# Substitutions in a minibinder against an OsmC family protein

## The starting design

The starting design is a 77-residue minibinder set against an OsmC family protein from Pseudomonadota. All structures and outcomes here are computed predictions, and none has been tested experimentally.

Target sequence: MGPASPEIFIGSLSSCLTHIFLIHAAERQIPLTRLEVEVQADVDVRGGKTGYENIPFYPFNLRYTVDIDTSASEDEIAALHQAVETWCPVLNLIKRPQSLEGKIRYRHVAA

Starting binder sequence: GEIDFTDREQMIKIGKKMYKYFYLSPKFYIDNIYDDDDEEYELDEEEFAELFYYESKFLSKIAPKESLQKLIDLVLN

In silico complex, binder last:
Amino acid sequence: MGPASPEIFIGSLSSCLTHIFLIHAAERQIPLTRLEVEVQADVDVRGGKTGYENIPFYPFNLRYTVDIDTSASEDEIAALHQAVETWCPVLNLIKRPQSLEGKIRYRHVAA
Amino acid sequence: GEIDFTDREQMIKIGKKMYKYFYLSPKFYIDNIYDDDDEEYELDEEEFAELFYYESKFLSKIAPKESLQKLIDLVLN
Repeated sequence: MGPASPEIFIGSLSSCLTHIFLIHAAERQIPLTRLEVEVQADVDVRGGKTGYENIPFYPFNLRYTVDIDTSASEDEIAALHQAVETWCPVLNLIKRPQSLEGKIRYRHVAA
Repeated sequence: GEIDFTDREQMIKIGKKMYKYFYLSPKFYIDNIYDDDDEEYELDEEEFAELFYYESKFLSKIAPKESLQKLIDLVLN
């Protein structure tokens, strides 16, 4: 994948959701014959510019859809979906509060 | 048999089989709400299989191997 960093991040969520759906469906013996995961986000290229300070300069409004072909019941799929939301690492990385600390180790080099 | 999650070639082959077996279509869509320059992308079989190797290697360290083994057995059989 050669897209920009925010697109790589969004693509990794699509891949992780796919993987976790497959793992938990297999664990629950839910037969899937087709699985499509699409992650969507909005961007507004005006974000952060003068007059648009209230618009994010980063992707926002993340959402996803999952399209499934299966012989399983609607109740089984609902349980699968709940398990995926509980256990998908990338989904939870996005949804849960994180602590993030940045440090600079600076060394001045004379010209 | 026994699956070696560190065997990149084996895991890539399994990932390709999963892509086909489940008709996978992992993708993203970025809606440029100011103008109509939207971005969309679908991971192809090779891209998915390479990510499957790294993701399975990571998950095998933090999740029960039995769950991953069940998924792989389904695809290989």

Binder residues 27 to 32 form a strand that pairs with a target strand, and backbone hydrogen bonds extend along the target from Leu35 to Val43. Just before this strand, binder Phe22 and Leu24 rest on target Leu22 and its neighbours. The binder's second and third helices cover a target helix from Ser15 to Glu27. Each trial alters the baseline, meaning the best design so far, and substitutions always refer to binder positions.

## Trial 1: Lys27Asn

Lys27Asn, in the binder strand, leaves predicted binding about the same. Lysine forms a salt bridge with target Glu36 and a hydrogen bond involving target Ser14. Asparagine loses both, but keeps the backbone pairing with target Val37 and Val39 and adds a hydrogen bond to the Val37 backbone. The charge appears dispensable, and the baseline stands.

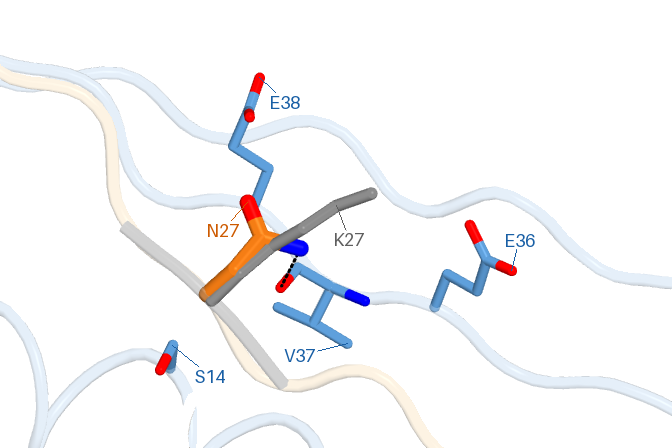
Lys27Asn beside target Ser14, Glu36, Val37 and Glu38, with the old side chain gray, the new one orange and target residues blue. In every panel, a dashed line is a polar contact in that particular model; some don't hold up in repeat predictions, and the text doesn't count them.

## Trial 2: Glu40Leu

Glu40Leu gives a better predicted binder. Neither side chain at this loop position makes steady contact with the target. Elsewhere, binder Tyr29 gains a hydrogen bond to target Gln40, binder Ile30 gains packing on target Pro6 and Ala41, and binder Glu39 no longer lies near the like charge of target Glu7. The benefit is probably indirect, perhaps through a rearranged loop. Leu40 joins the baseline.

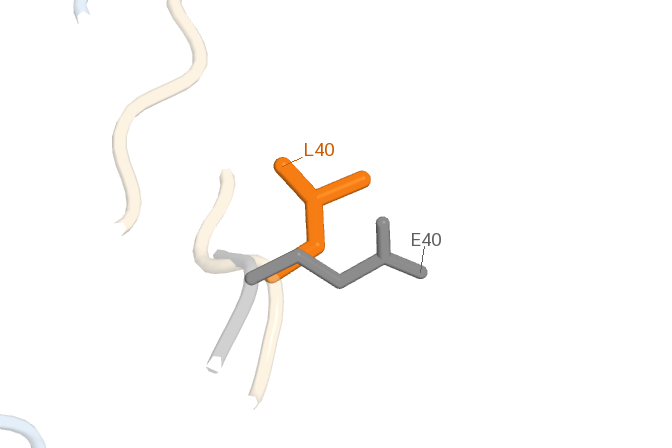
Glu40Leu, with no target residue near enough to draw.

## Trial 3: Lys27Arg

Lys27Arg has no clear predicted effect. Arginine keeps the contacts of lysine and forms an additional salt bridge with target Glu38. Since neither removing nor extending the charge pairing matters much, this position seems to contribute mainly through its backbone. Lys27 stays.

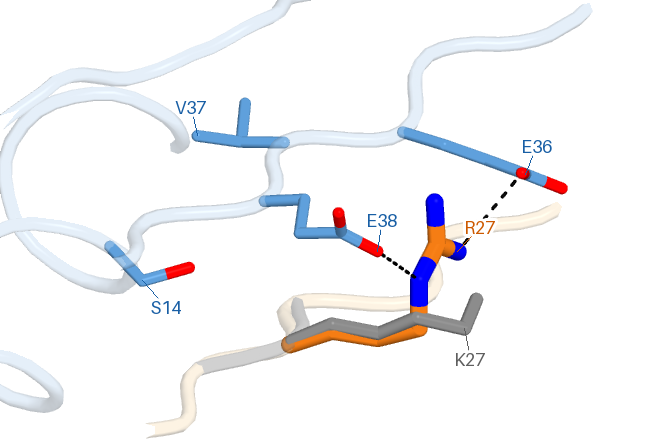
Lys27Arg beside target Ser14, Glu36, Val37 and Glu38.

## Trial 4: Glu55Arg and Ser67Asp

Together, Glu55Arg and Ser67Asp have a strongly negative predicted effect. In the baseline, Glu55 in the second helix hydrogen bonds to target Ser15 and His19, and Ser67 in the third hydrogen bonds to target Glu27. The variant cannot be placed on the target with confidence. Arginine may be too long for its site, or aspartate may repel Glu27, but the trial cannot separate the two. Both are discarded.

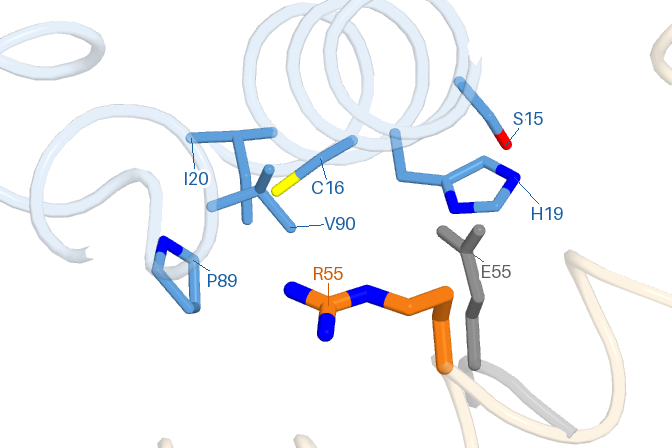
Glu55Arg near target Ser15, Cys16, His19, Ile20, Pro89 and Val90.

## Trial 5: Leu71Pro

With Leu71Pro, in the third helix, the design is a better predicted binder. Proline touches the same nonpolar patch as leucine: target Leu22, Ile23 and Ala26. Binder Met18 now reaches target Leu22 and binder Lys70 rests against target Glu27, while binder Glu55 loses its packing on target His19. Proline usually disrupts helices, but here its compact ring may let neighbouring residues settle closer. Pro71 is carried forward.

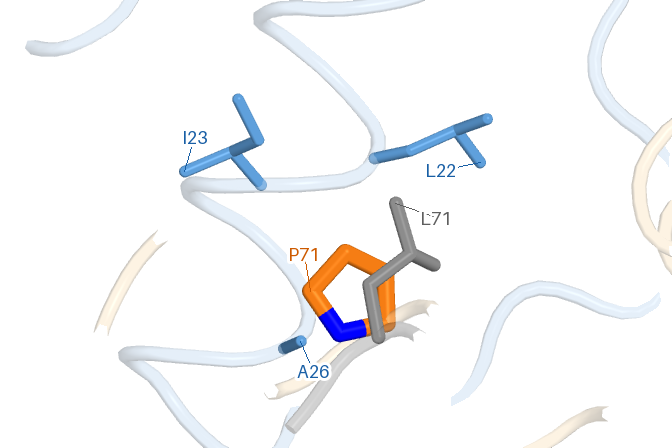
Leu71Pro against target Leu22, Ile23 and Ala26.

## Trial 6: Leu24Lys and Lys70Arg

Combining Leu24Lys with Lys70Arg makes a much poorer predicted binder. Leu24, in the loop before the strand, sits against target Thr18, Leu22 and Leu35, whereas lysine only grazes target Glu36. Nearby, binder Phe22 loses its packing on target Leu32 and its backbone bond to target Leu35. In the third helix, Arg70 still touches target Ala26 but lacks the salt bridge of Lys70 with target Glu27. A charge in a largely nonpolar site is a plausible cause, though either substitution could contribute. Neither is kept.

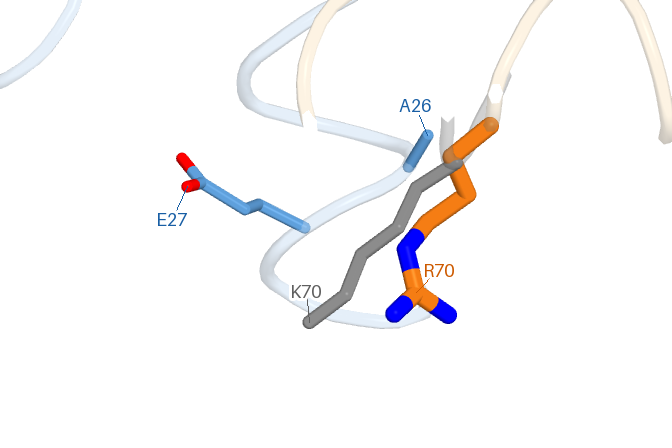
Lys70Arg beside target Ala26 and Glu27.

## Trial 7: Ser67Asn

Ser67Asn is neutral for predicted binding. Serine hydrogen bonds to target Glu27, while asparagine gives up that bond and only brushes target Ile23. The bond therefore seems unnecessary, and its loss alone is unlikely to explain trial 4. The baseline keeps Ser67.

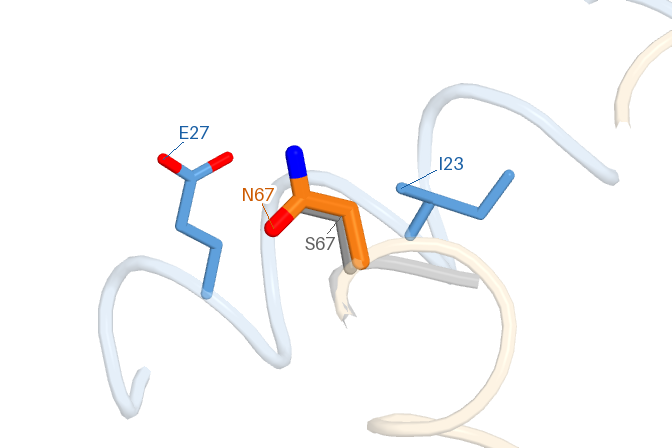
Ser67Asn near target Ile23 and Glu27.

## Trial 8: Glu55Gly

The Glu55Gly variant is about as good a predicted binder as the baseline. Removing the side chain eliminates the hydrogen bonds to target Ser15 and His19, leaving only marginal contact with His19. This suggests that trial 4 suffers from something it introduces, such as bulk or charge, more than from the bonds it removes. Glu55 remains.

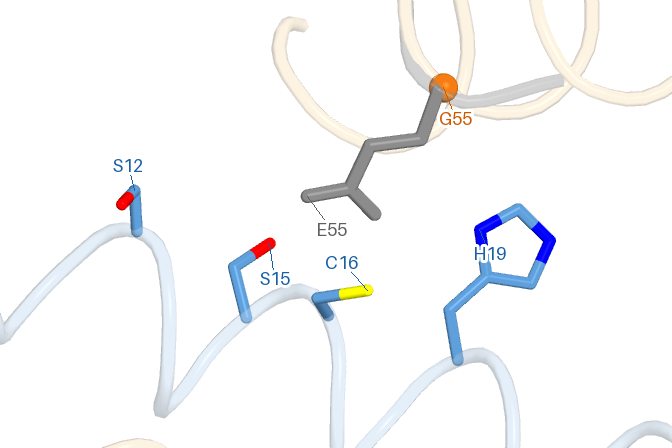
Glu55Gly near target Ser12, Ser15, Cys16 and His19.

## Trial 9: Pro71Ile

The predicted effect of Pro71Ile is strongly negative. Isoleucine still meets target Leu22, Ile23 and Ala26, so the position's own contacts do not explain the drop. However, binder Met18 leaves target Leu22, and binder Lys70 loses its packing and salt bridge with target Glu27. Both leucine and isoleucine fare worse than proline, suggesting that its size or backbone geometry positions the surrounding residues. Pro71 is retained.

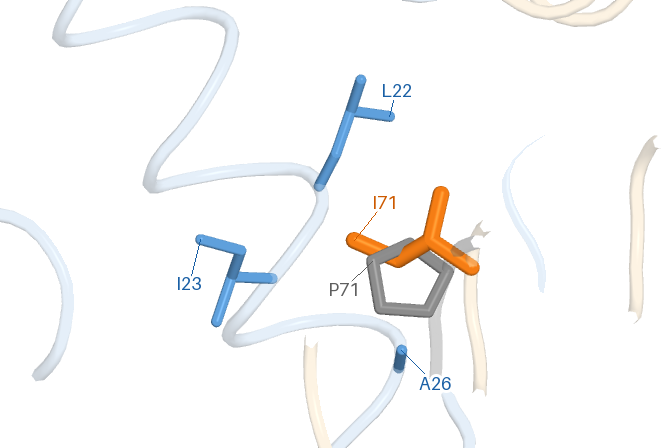
Pro71Ile against target Leu22, Ile23 and Ala26.

## Trial 10: Leu59Pro

Leu59Pro, in the second helix, yields a far poorer predicted binder. Leucine lies against target His19 and Ile20, while proline has no lasting target contact. Binder Ile62 picks up target Trp87 and Pro89, but binder Met18 and Pro71 lose target Leu22, and binder Lys70 no longer packs against target Glu27. Proline probably both removes a hydrophobic anchor and distorts the helix. Leu59 stays.

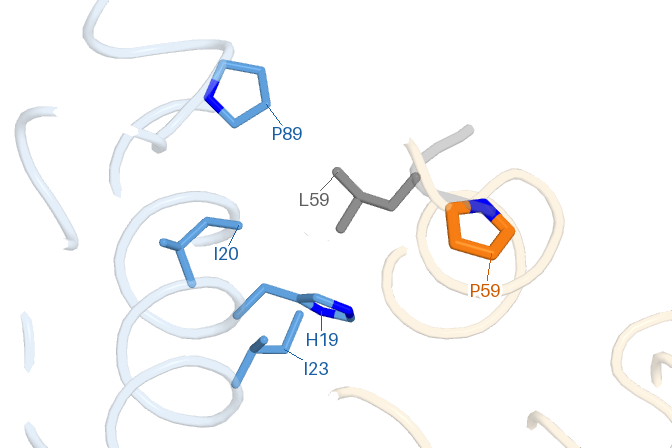
Leu59Pro near target His19, Ile20, Ile23 and Pro89.

## Trial 11: Phe22Ser

Phe22Ser, in the first helix, has a negative predicted effect. Phenylalanine covers target Leu22 and Leu32, and its backbone bonds to target Leu35. Serine only skims this region, and further along, binder Ile30 loses target Pro6 and Glu7. Binder Ser25 gains backbone bonds to the target strand, but these apparently cannot replace a large nonpolar side chain. The substitution is dropped.

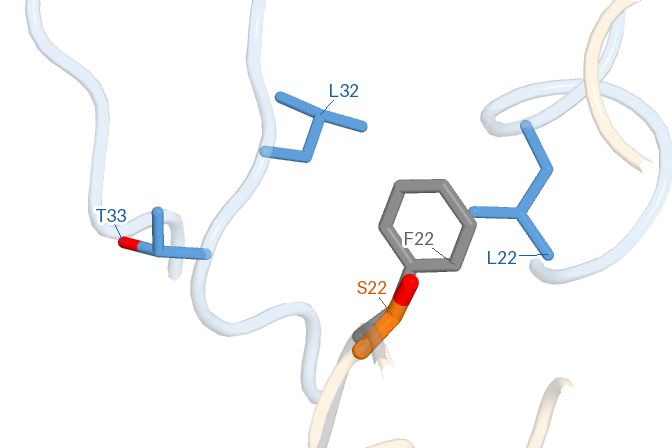
Phe22Ser near target Leu22, Leu32 and Thr33.

## Trial 12: Asp31Ser

Asp31Ser produces a much poorer predicted binder. Asp31, in the strand, pairs through its backbone with target Ala41 and Val43, despite lying near the like charge of target Asp42. With serine the binder shifts on the target and the position loses steady contact. Binder Tyr23, Phe28 and Tyr29 also lose their packing on target Arg34, Ile10 and Glu38, respectively. Serine could make the same backbone bonds, so the contacts do not reveal why the pose moves. Asp31 is kept.

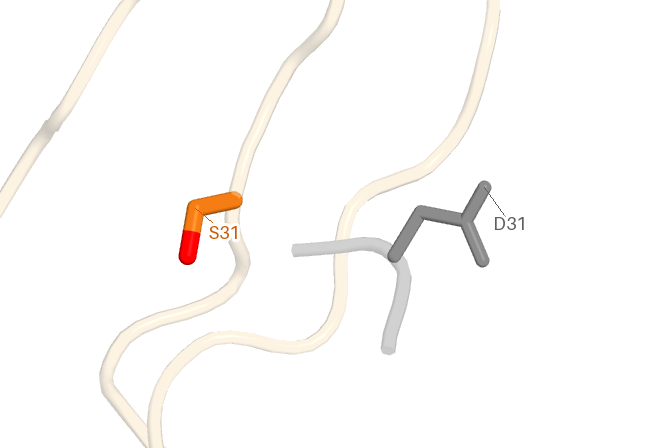
Asp31Ser with the old binder laid onto the new pose and no target residue near enough to draw.

## Trial 13: Tyr41Trp

Tyr41Trp makes little difference to predicted binding. Both rings at this loop position lie against target Gly2, Pro3 and Glu7, and tryptophan adds a hydrogen bond to Glu7. The site accepts a larger aromatic side chain without apparent benefit, so Tyr41 remains.

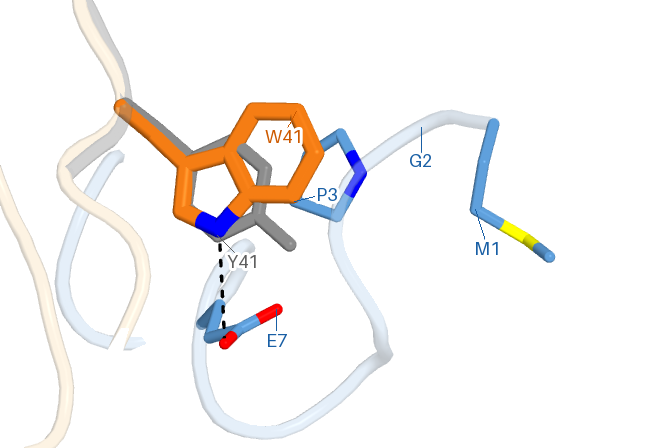
Tyr41Trp beside target Met1, Gly2, Pro3 and Glu7.

## Trial 14: Phe52Asn

For Phe52Asn, in the second helix, the predicted effect is large and negative. Phenylalanine rests on target His19, and with asparagine no reliable pose emerges. A small polar side chain cannot offer the same ring surface, and it may also weaken the binder's own core. The baseline keeps Phe52.

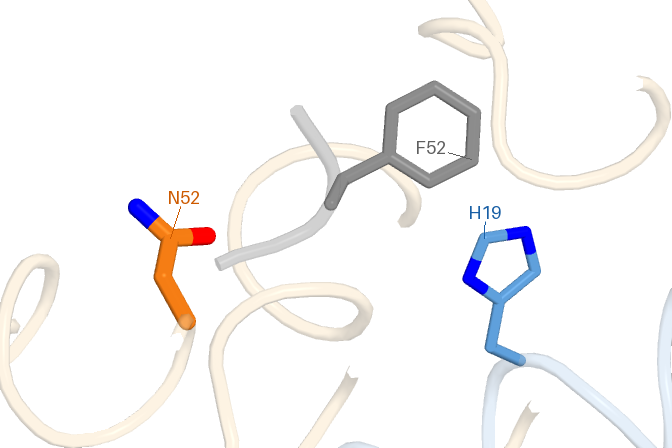
Phe52Asn near target His19, with the variant laid onto the earlier design's pose.

## Trial 15: Tyr29Arg and Leu68Ile

Tyr29Arg and Leu68Ile together have a positive predicted effect. In the strand, Tyr29 packs against target Glu38 and Gln40 and hydrogen bonds to Gln40. Arginine keeps the backbone pairing with target Val39 and Ala41 and forms a salt bridge with Glu38, while binder Asp31 takes over the bond to Gln40. In the third helix, Ile68 makes only slight contact with target Ile23, where leucine packed, and binder Met18 loses target Leu22. A positive charge suits this acidic strand, but neither substitution is tested alone, so the gain belongs to the pair. Both enter the baseline.

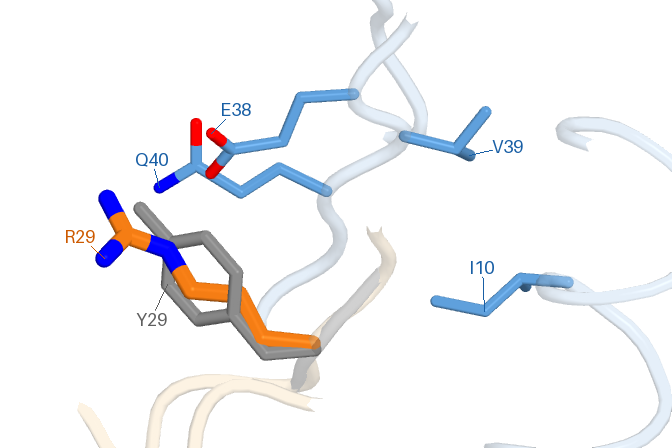
Tyr29Arg beside target Ile10, Glu38, Val39 and Gln40.

## Trial 16: Phe48Trp

Phe48Trp, in the second helix, leaves predicted binding essentially level. Phenylalanine scarcely reaches target Thr18, whereas tryptophan packs against target Thr18, His19 and Leu22. Binder Met18 also regains target Leu22, and binder Ser25 adds backbone bonds to the target strand. Why the extra contact brings no gain is unclear. Phe48 stays.

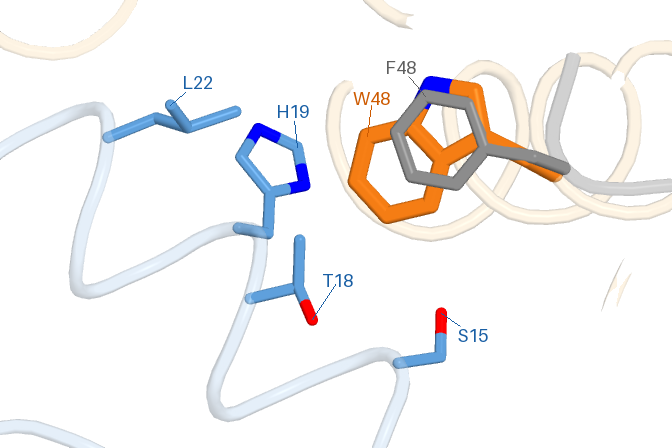
Phe48Trp near target Ser15, Thr18, His19 and Leu22.

## Trial 17: Leu51Ala

Leu51Ala is neither a better nor a poorer predicted binder. Both side chains at this second-helix position only graze target Ser15, so shortening leucine removes little from the interface. Binder Tyr34 loses its packing on target Val45 without evident cost. The baseline is unchanged.

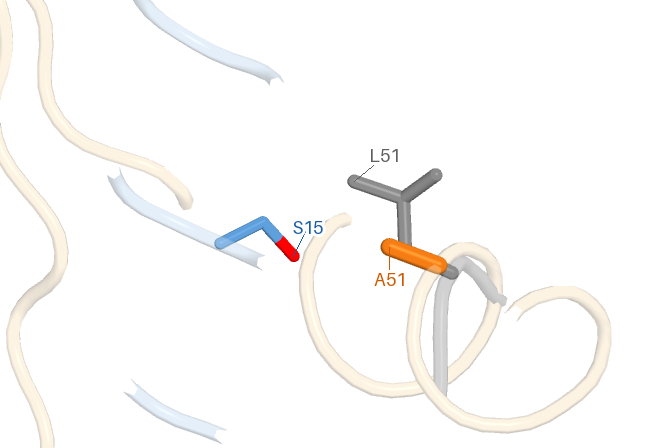
Leu51Ala near target Ser15.

## Trial 18: Tyr41Phe

The predicted effect of Tyr41Phe is negligible. Without the hydroxyl, the ring loses target Gly2 but still lies against target Pro3 and Glu7. Tyrosine, tryptophan and phenylalanine thus appear interchangeable here, and Tyr41 is kept.

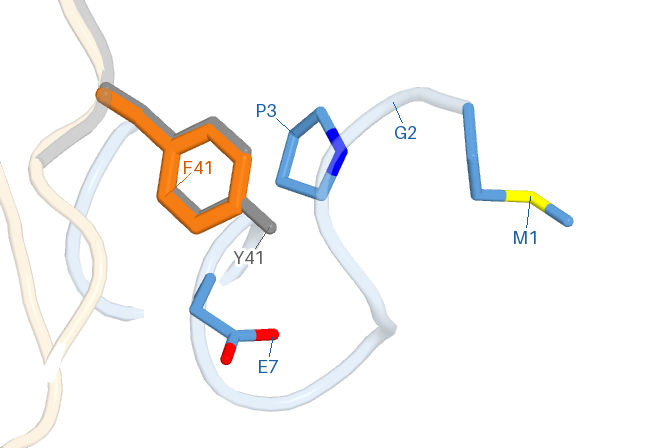
Tyr41Phe beside target Met1, Gly2, Pro3 and Glu7.

## The final design

The best design is the one from trial 15, carrying Tyr29Arg, Glu40Leu, Leu68Ile and Leu71Pro. It is a far better predicted binder than the starting design, and its interface is modelled with confidence.

Final binder sequence: GEIDFTDREQMIKIGKKMYKYFYLSPKFRIDNIYDDDDELYELDEEEFAELFYYESKFLSKIAPKESIQKPIDLVLN

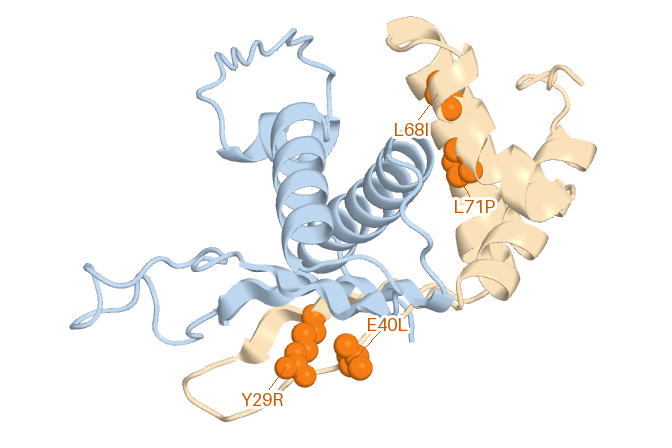
The final complex, with the target pale blue, the binder pale orange and side chains that differ from the start shown as orange spheres.

## What the target wants from a binder

The predictions favor a binder strand paired with the target from Val37 to Val43. Binder Phe28 and Ile30 supply nonpolar packing around target Ile10, although neither is varied here. Binder position 27 accepts lysine, arginine or asparagine, while position 31 favors aspartate over serine. Arginine at 29, facing target Glu38, is favored in combination with Ile68. Away from direct contact, leucine is preferred to glutamate at 40.

On the target helix, the predictions favor large nonpolar side chains: binder Phe22, and probably Leu24, over target Leu22, with binder Phe52 and Leu59 over target His19. Proline is the best residue tried at binder position 71, and any of the aromatic residues tried serves at 41. The hydrogen bonds from binder Glu55 and Ser67 each appear optional, and extra contacts at 27, 41 or 48 bring no predicted gain.

The substitutions to avoid, on these predictions, are small polar residues at binder positions 22 and 52, proline at 59, isoleucine at 71 and serine at 31. The same holds for Arg55 with Asp67, and for Lys24 with Arg70, each tested only as a pair.